# A nanobody against the strands of an ATP-cone protein

The surface this nanobody covers is made of β-strands and their adjoining loops, mostly near the target's N-terminus. Isoleucine, valine and alanine offer nonpolar patches there, with lysine and glutamate beside them. The target is an ATP-cone domain-containing protein from Clostridiaceae.

Target sequence: MEMAKVIVIKDNQVIEAFNKMTLLGSIKEAFESTGRSYSKELLDMLTNETINKLNLIGTELYTEDIYHATTDALDENGYDEEALTYKEQHQKDR

Starting nanobody (VHH, 114 residues): QVQLQESGGGLVQAGGSLRLSCAASGSVTSDNIMGWYRQAPGKQREFVAISYDGETFYAGSVKGRFTISRDNAKNTVYLQMNSLEPEDTAVYYCNVGIQKEHYWGQGTQVTVSA

Folding the sequences together gives this model.
């Protein structure tokens, strides 16, 4: 099921469309960086849980909202190392 | 390459209206983001109104006063600005977002006098 149309307000005030596959790719990168094996089903589940958290916020998201929701989904599912790696990949200067 | 041609800015008294236009040339489709941003002197640029795949989004400060519309056949986006206030004074920029690429117009000055 597709998420409703959602925009992301970037740090430079430029608007981009939310993209589920971009989110999935960022989660995949965290697993690839730590070296933990993963399945497509795992990535889909984590992505969907992150989207569920984002749906509670609304259709106009800041980049920080996405980072926090993704980190929370990873932490809540026992992927603490991936959550830390994800934070490092997305908390750096723009 | 996308080229943007803006028009419609000017000077207007508070309470007045203006309509901005931005025509895009090049490879733009209806599901690309088109919209308006503004930058007042000494302030950071902020989004004003966005048209994205049949949906519209507005900054809170302009909701109910500004209306974005889009003519996909002409690749043109419009911003109808009603009930203008002095704080709406800024340079207004058209933007087209294609994936992660952003294309900007030259900007058009809108000045709202008290």
């Amino acid at each position: 099921m597709e998420m409703a149309k959602v925009i992301v307000i970037k740090d430079n005030q430029v608007i981009e469309a939310f993209n589920k596959m971009t989110l999935l790719g960022s989660i995949k990168e965290a697993f690839e960086s730590t070296g933990r094996s993963y399945s497509k089903e795992l990535l889909d589940m984590l992505t969907n849980e992150t989207i569920n958290k984002l749906n509670l916020i609304g259709t106009e998201l800041y980049t920080e909202d996405i980072y926090h929701a993704t980190t929370d989904a990873l932490d809540e599912n026992g992927y603490d190392e991936e959550a830390l790696t994800y934070k490092e990949q997305h908390q750096k200067d723009r | 390459q996308v080229q943007l041609q803006e028009s419609g800015g000017g000077l207007v008294q508070a309470g007045g209206s203006l309509r901005l236009s931005c025509a895009a040339s090049g490879s733009v489709t209806s599901d690309n983001i088109m919209g308006w941003y503004r930058q007042a002197p000494g302030k950071q640029r902020e989004f004003v109104a966005i048209s994205y795949d049949g949906e519209t989004f507005y900054a809170g400060s302009v909701k109910g006063r500004f209306t974005i519309s889009r003519d996909n056949a002409k690749n043109t986006v419009y911003l109808q600005m009603n009930s203008l206030e002095p704080e709406d004074t800024a340079v207004y920029y058209c933007n087209v977002g294609i994936q992660k690429e952003h294309y900007w117009g030259q900007g058009t000055q809108v000045t709202v006098s008290a």

All structures and binding effects here are computed, and none is measured. Numbering runs sequentially along each chain, with no antibody scheme. Target residues are always labelled as such, and all others belong to the binder. Each mutant is made from the best design so far, called the template.

## CDR2 and its aromatic residues

In CDR2, Y52 rests against target K5 and A17, and F57 against target I7 and E60. What's the verdict on Y52→L + F57→L?

Prediction: Unfavourable, with weaker binding. The mutant cannot be placed reliably on the target. Leucine may be a poor substitute for a broad ring at one of these sites, but the pair does not tell us which.

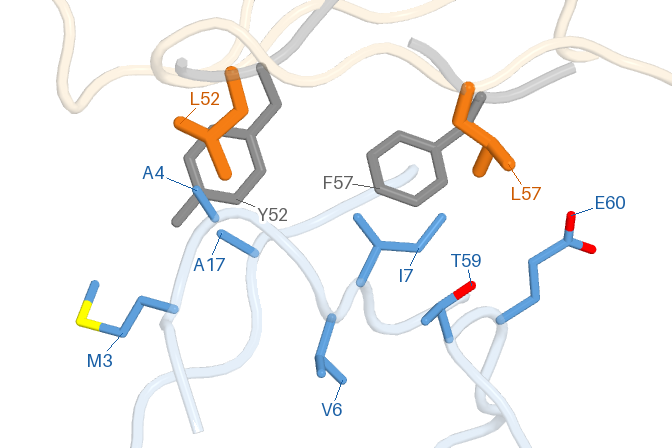
Y52→L + F57→L near target A4, I7, A17 and E60, with old side chains gray, new ones orange and target residues blue. Here and below, any dashes link polar atoms that lie close in one sampled model; the description keeps to bonds found in a majority of the models.

Y52 touches target K5 and A17, while H102 in CDR3 touches target V14 and hydrogen-bonds to target E16. Is Y52→N + H102→V a better binder than the template?

Prediction: No, it's a poorer binder. Again no dependable pose emerges. Asparagine offers less surface than tyrosine, and valine's side chain cannot hydrogen-bond, so either mutation could be responsible.

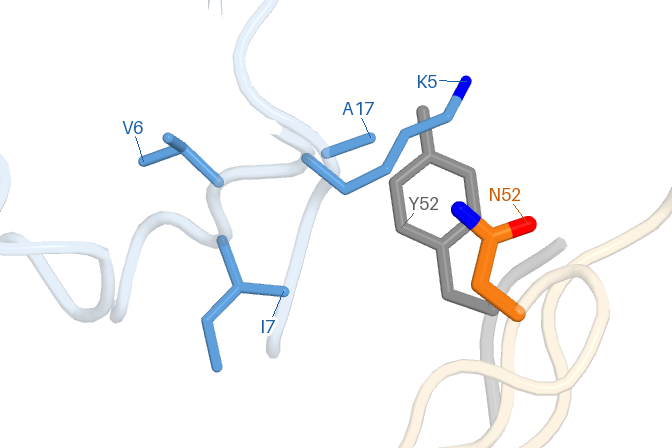
Y52→N, laid onto the earlier design's pose, beside target K5, V6, I7 and A17.

D53 only grazes target K5, and F57 lies against target I7 and E60. Does binding go down after D53→R + F57→T?

Prediction: No, it stays about level, and we keep the starting template. R53 touches target A4 and hydrogen-bonds to its backbone, while T57 keeps both neighbours and hydrogen-bonds to target E60. Y52 also gains contacts, and E55 forms a salt bridge with target K5. Perhaps these gains only repay the cost of stripping water from polar groups.

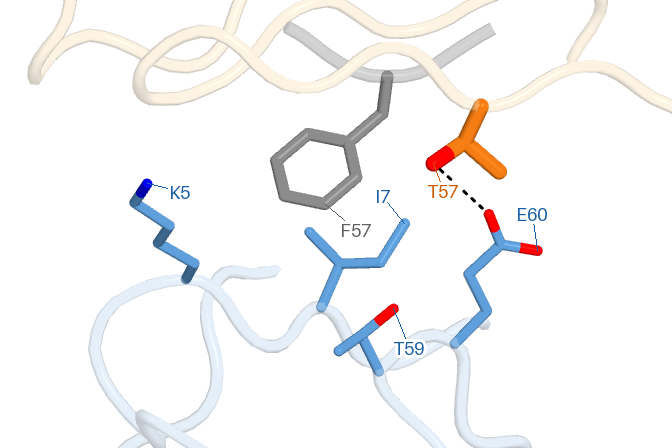
F57→T among target K5, I7, T59 and E60.

Return to Y52, lying against target K5 and A17. Would you expect Y52→W to help the binder engage the target?

Prediction: Yes, it should help, and this mutant becomes the template. W52 keeps both contacts and also reaches target I7. The larger ring probably covers more nonpolar surface, including the hydrocarbon stem of the target's lysine.

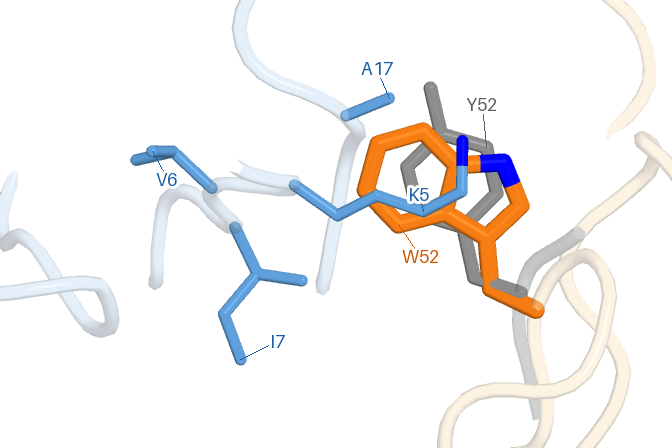
Y52→W beside target K5, V6, I7 and A17.

Nearby, F57 meets target I7 and E60. Is the interaction likely to be reinforced by F57→W?

Prediction: No, it is likely left as is, so F57 stays. W57 touches target K5 and I7 but gives up target E60, apparently an even trade.

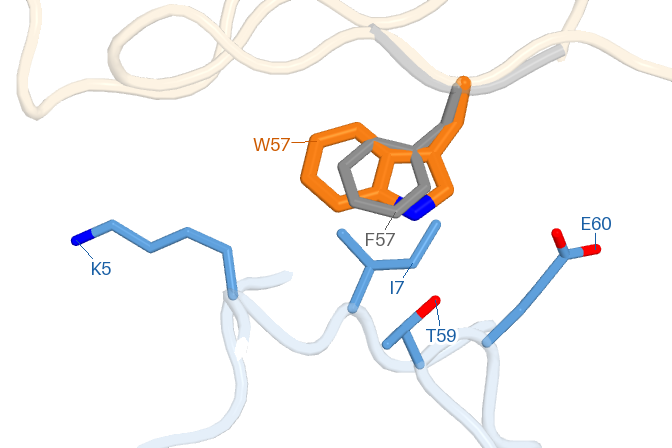
F57→W with target K5, I7, T59 and E60.

## The rim of the interface

T29 in CDR1 has no steady contact with the target. How does T29→N compare with the template?

Prediction: It probably matches the template, which we keep. N29 finds no lasting partner either, presumably because it lies too far away.

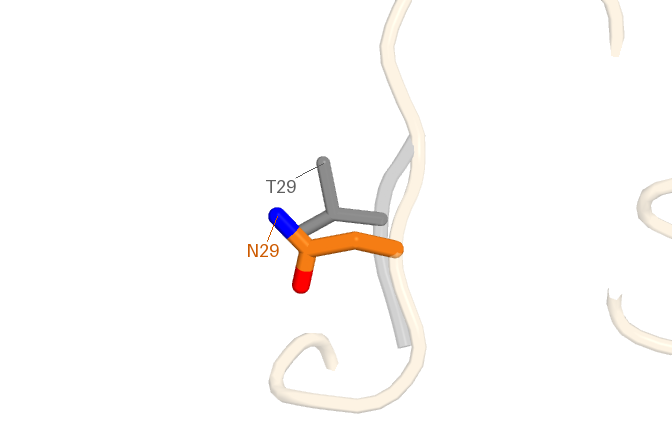
T29→N, with no target residue close enough to draw.

Y58 in CDR2 brushes target E60, and K100 in CDR3 forms a salt bridge with target E16 in this template. What's the verdict on Y58→K + K100→Q?

Prediction: Neutral, with binding about unchanged, and neither mutation is kept. K58 has no stable contact, and Q100 merely skims target T22. The lost salt bridge seems to be worth little, as is common for ion pairs exposed to water.

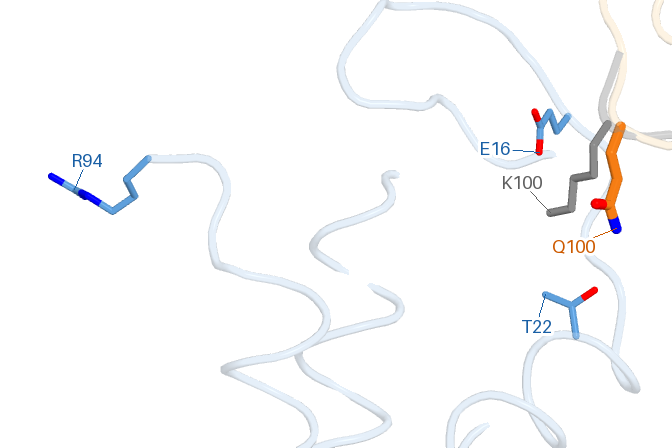
K100→Q with target E16, T22 and R94.

D53 now lies against target K5 and forms a salt bridge with it, while K100 pairs with target E16. Does D53→E + K100→L make a better binder?

Prediction: No, a poorer one, and the template stands. With no trustworthy pose, contacts cannot explain the result. The longer acid may fit badly, or leucine may be ill suited to a charged neighbourhood.

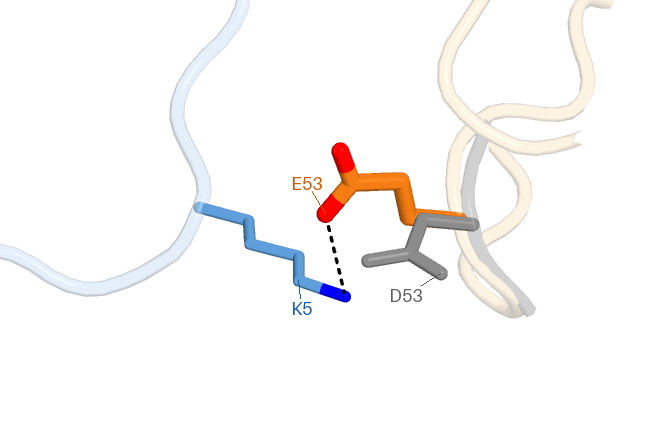
D53→E beside target K5.

## Around target I7 and I15

I50, at the start of CDR2, sits against target I15. Does binding go down after I50→L?

Prediction: Yes, it goes down, so I50 stays. The mutant has no convincing pose. Since the two side chains are equal in size and similarly hydrophobic, the position of the branch probably matters to the fit.

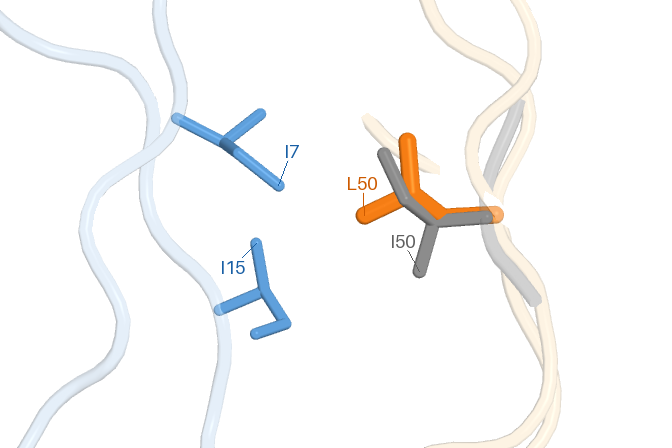
I50→L with target I7 and I15.

E55 in CDR2 leans on target K5, while G97 in CDR3 makes no consistent contact. Would you expect E55→Q + G97→L to help engagement?

Prediction: Yes, it should help, and both mutations enter the template. Q55 touches target A4 and K5 and hydrogen-bonds to the latter's backbone, while L97 lightly brushes target I15, E16 and A17. Elsewhere Q44, E46 and I50 gain contacts, I33 and W104 lose some, and the K100 salt bridge disappears. Glutamine can donate a hydrogen bond where glutamate cannot, and leucine may fill spare room, but we cannot divide the credit.

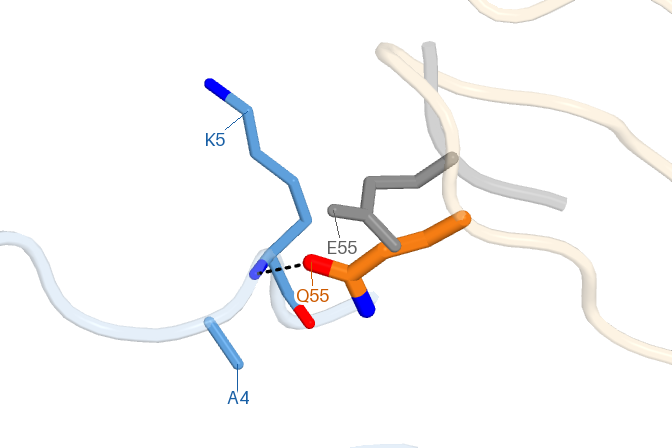
E55→Q beside target A4 and K5.

F57 now touches target K5, I7, T59 and E60. Is the interaction likely to be reinforced by F57→H?

Prediction: No, it is likely undermined severely, and we keep the template. H57 hydrogen-bonds to target E60 but loses target K5, and Q44 parts from target N12. A smaller, more polar ring may cover this patch poorly. Yet threonine is tolerated here in an earlier pair, so the contacts do not fully explain so large a drop.

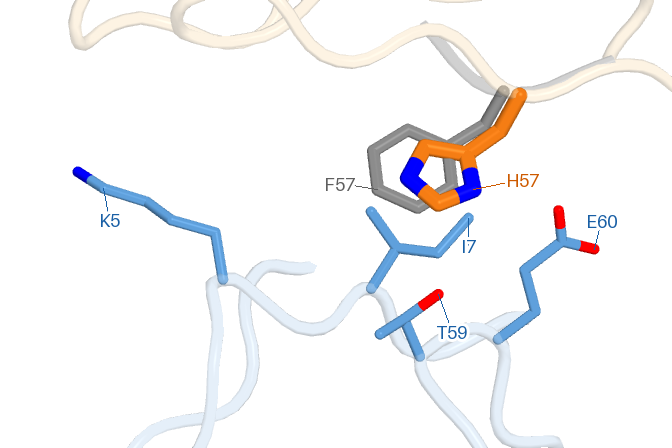
F57→H among target K5, I7, T59 and E60.

I33 in CDR1 rests on target A17, and Y58 just reaches target E60. How does I33→W + Y58→H compare with the template?

Prediction: It probably underperforms, and the pair is set aside. W33 spreads over target I15, E16 and A17, H58 makes a backbone hydrogen bond with target E60, and F47 and F57 gain contacts. However, framework Y37 loses both target V14 and its hydrogen bond to the backbone of target I15, and I50 loses target I7. The added bulk may shift the binder away from more valuable interactions.

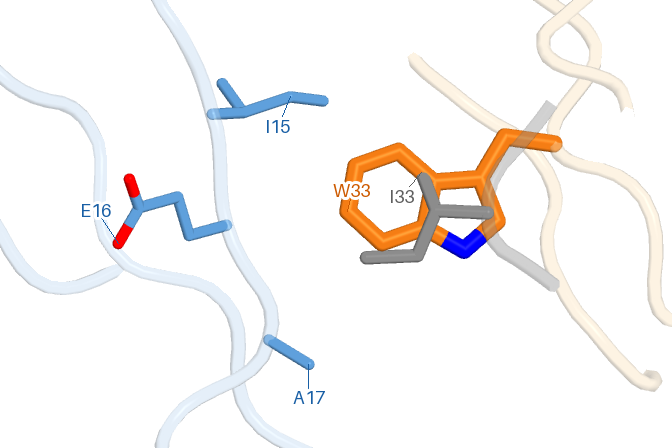
I33→W beside target I15, E16 and A17.

## CDR2 along target K5, and the other loops

F57 still contacts target K5, I7, T59 and E60, whereas I98 in CDR3 has no regular partner on the target. What's the verdict on F57→W + I98→A?

Prediction: Favourable, with improved binding, and this pair joins the template. W57 keeps those neighbours and hydrogen-bonds to target T59 at both backbone and side chain. F47 gains target I9 and W104 regains target V14, though I50 loses target I7. The indole NH, which phenylalanine lacks, is a plausible contributor. But F57→W alone is predicted to be neutral on an earlier template, so the gain may depend on A98 or on the mutations adopted since.

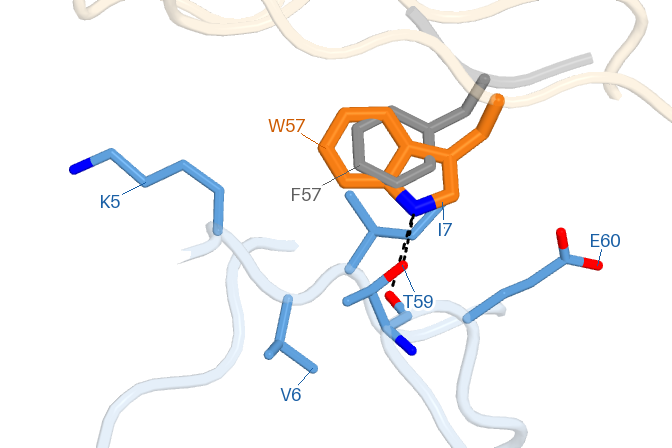
F57→W with target K5, V6, I7, T59 and E60.

T29 remains clear of the target, and D53 holds its salt bridge with target K5. Is T29→N + D53→G a better binder than the template?

Prediction: No, they're on par, and the template is unchanged. N29 makes no steady contact, and G53 hardly reaches target K5. This salt bridge, too, appears dispensable.

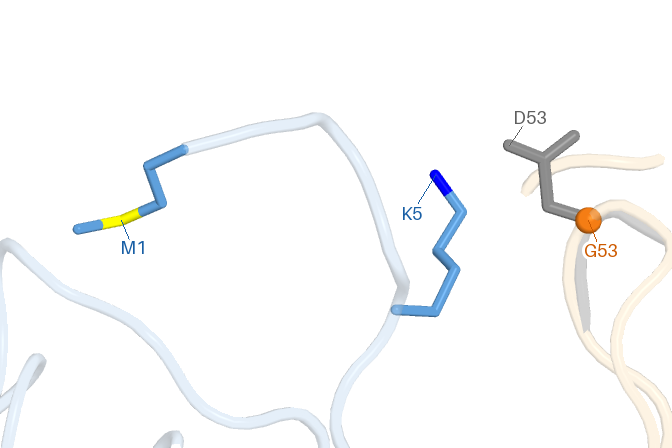
D53→G near target M1 and K5.

Q55 touches target A4 and K5, with a hydrogen bond to the lysine's backbone, and L97 skims target I15, E16 and A17. Does binding go down after Q55→I + L97→V?

Prediction: Yes, it goes down sharply, so Q55 and L97 stay. I55 retains only the contact with target K5, V97 just grazes target I15, and H102 loses its hydrogen bond to target E16. The missing hydrogen bonds and shorter reach are likely causes, though these two positions again change together.

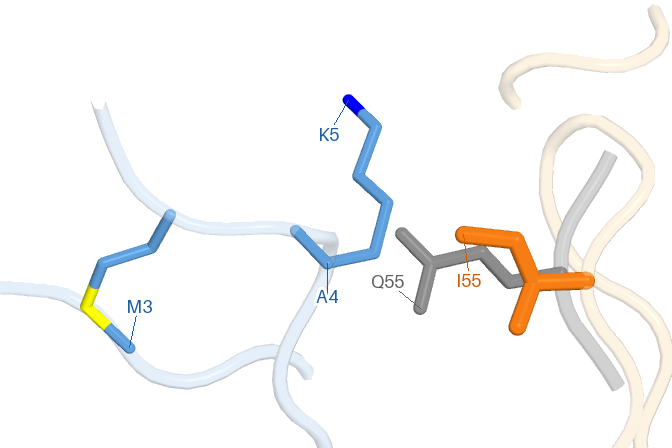
Q55→I beside target M3, A4 and K5.

W52 covers target K5, I7 and A17. Would you expect W52→E to help the binder engage?

Prediction: No, it should hinder engagement greatly, and W52 stays. No reliable pose is found. Glutamate could in principle pair with the target's lysine, but this site seems to need a broad ring. That would also fit the leucine and asparagine mutants.

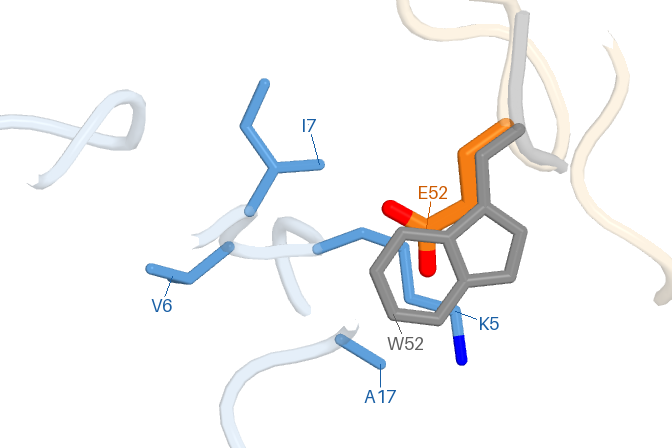
W52→E, laid onto the earlier design's pose, with target K5, V6, I7 and A17.

N32 in CDR1 has no persistent target contact, and D53 is paired with target K5. Is the interaction likely to be reinforced by N32→D + D53→G?

Prediction: No, it is likely left as is, and neither mutation is adopted. D32 finds no steady partner, G53 only brushes target K5, and Y37 loses its packing against target I15. Once more, the charge at position 53 seems to matter little.

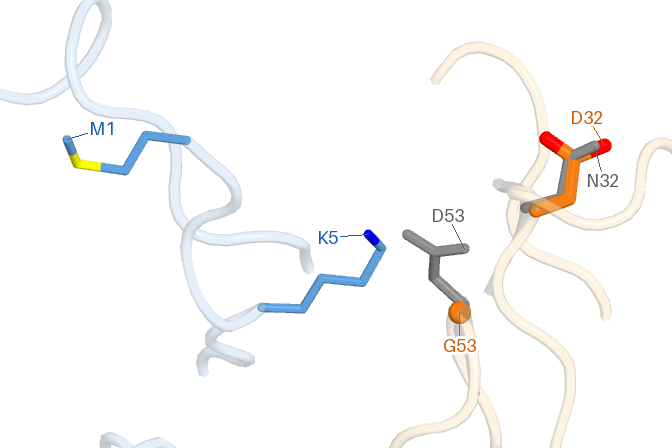
N32→D + D53→G, shown with target M1 and K5.

## The whole interface

The best design overall carries Y52→W + E55→Q + F57→W + G97→L + I98→A. It is predicted to bind far better than the starting nanobody, and its interface is modelled with moderate confidence.

Final sequence: QVQLQESGGGLVQAGGSLRLSCAASGSVTSDNIMGWYRQAPGKQREFVAISWDGQTWYAGSVKGRFTISRDNAKNTVYLQMNSLEPEDTAVYYCNVLAQKEHYWGQGTQVTVSA

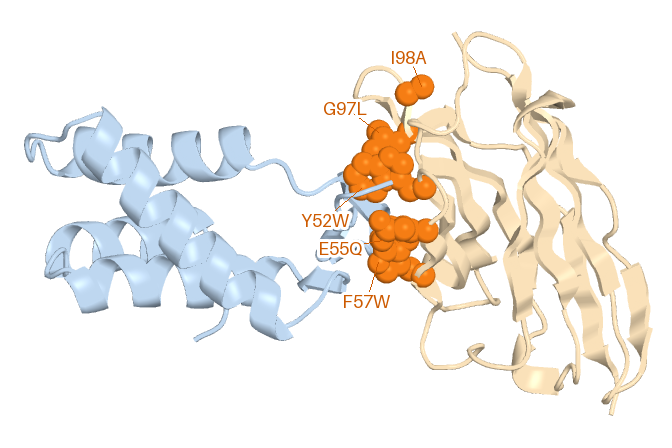
The final complex, with the target pale blue, the binder pale orange and side chains that differ from the start as orange spheres.

So what does this target want from a binder? The predictions favour broad aromatic side chains over target K5 and I7. Tryptophan at binder position 52 has the clearest support, because its benefit appears in a single mutant. They also favour side chains that hydrogen-bond to the target's backbone while lying against it: Q55 at target K5, and W57 at target T59. The support for Q55 is shared with L97, and that for W57 with A98.

Along target V14, I15 and E16, the predictions favour keeping the existing fit, with β-branched I50 against the target's isoleucine and Y37 and H102 hydrogen-bonded to the strand. F47 and W104 add aromatic packing, although they, like Y37, are never mutated here.

The predictions argue against small or charged replacements at binder position 52, histidine at 57 and leucine at 50. On the evidence of paired mutations, they also caution against extra bulk at 33, Q55→I + L97→V and D53→E + K100→L. The mutations tried at 29 and 32 appear to change little, and the salt bridges from 53 and 100 seem to count for less than close packing and well-placed hydrogen bonds.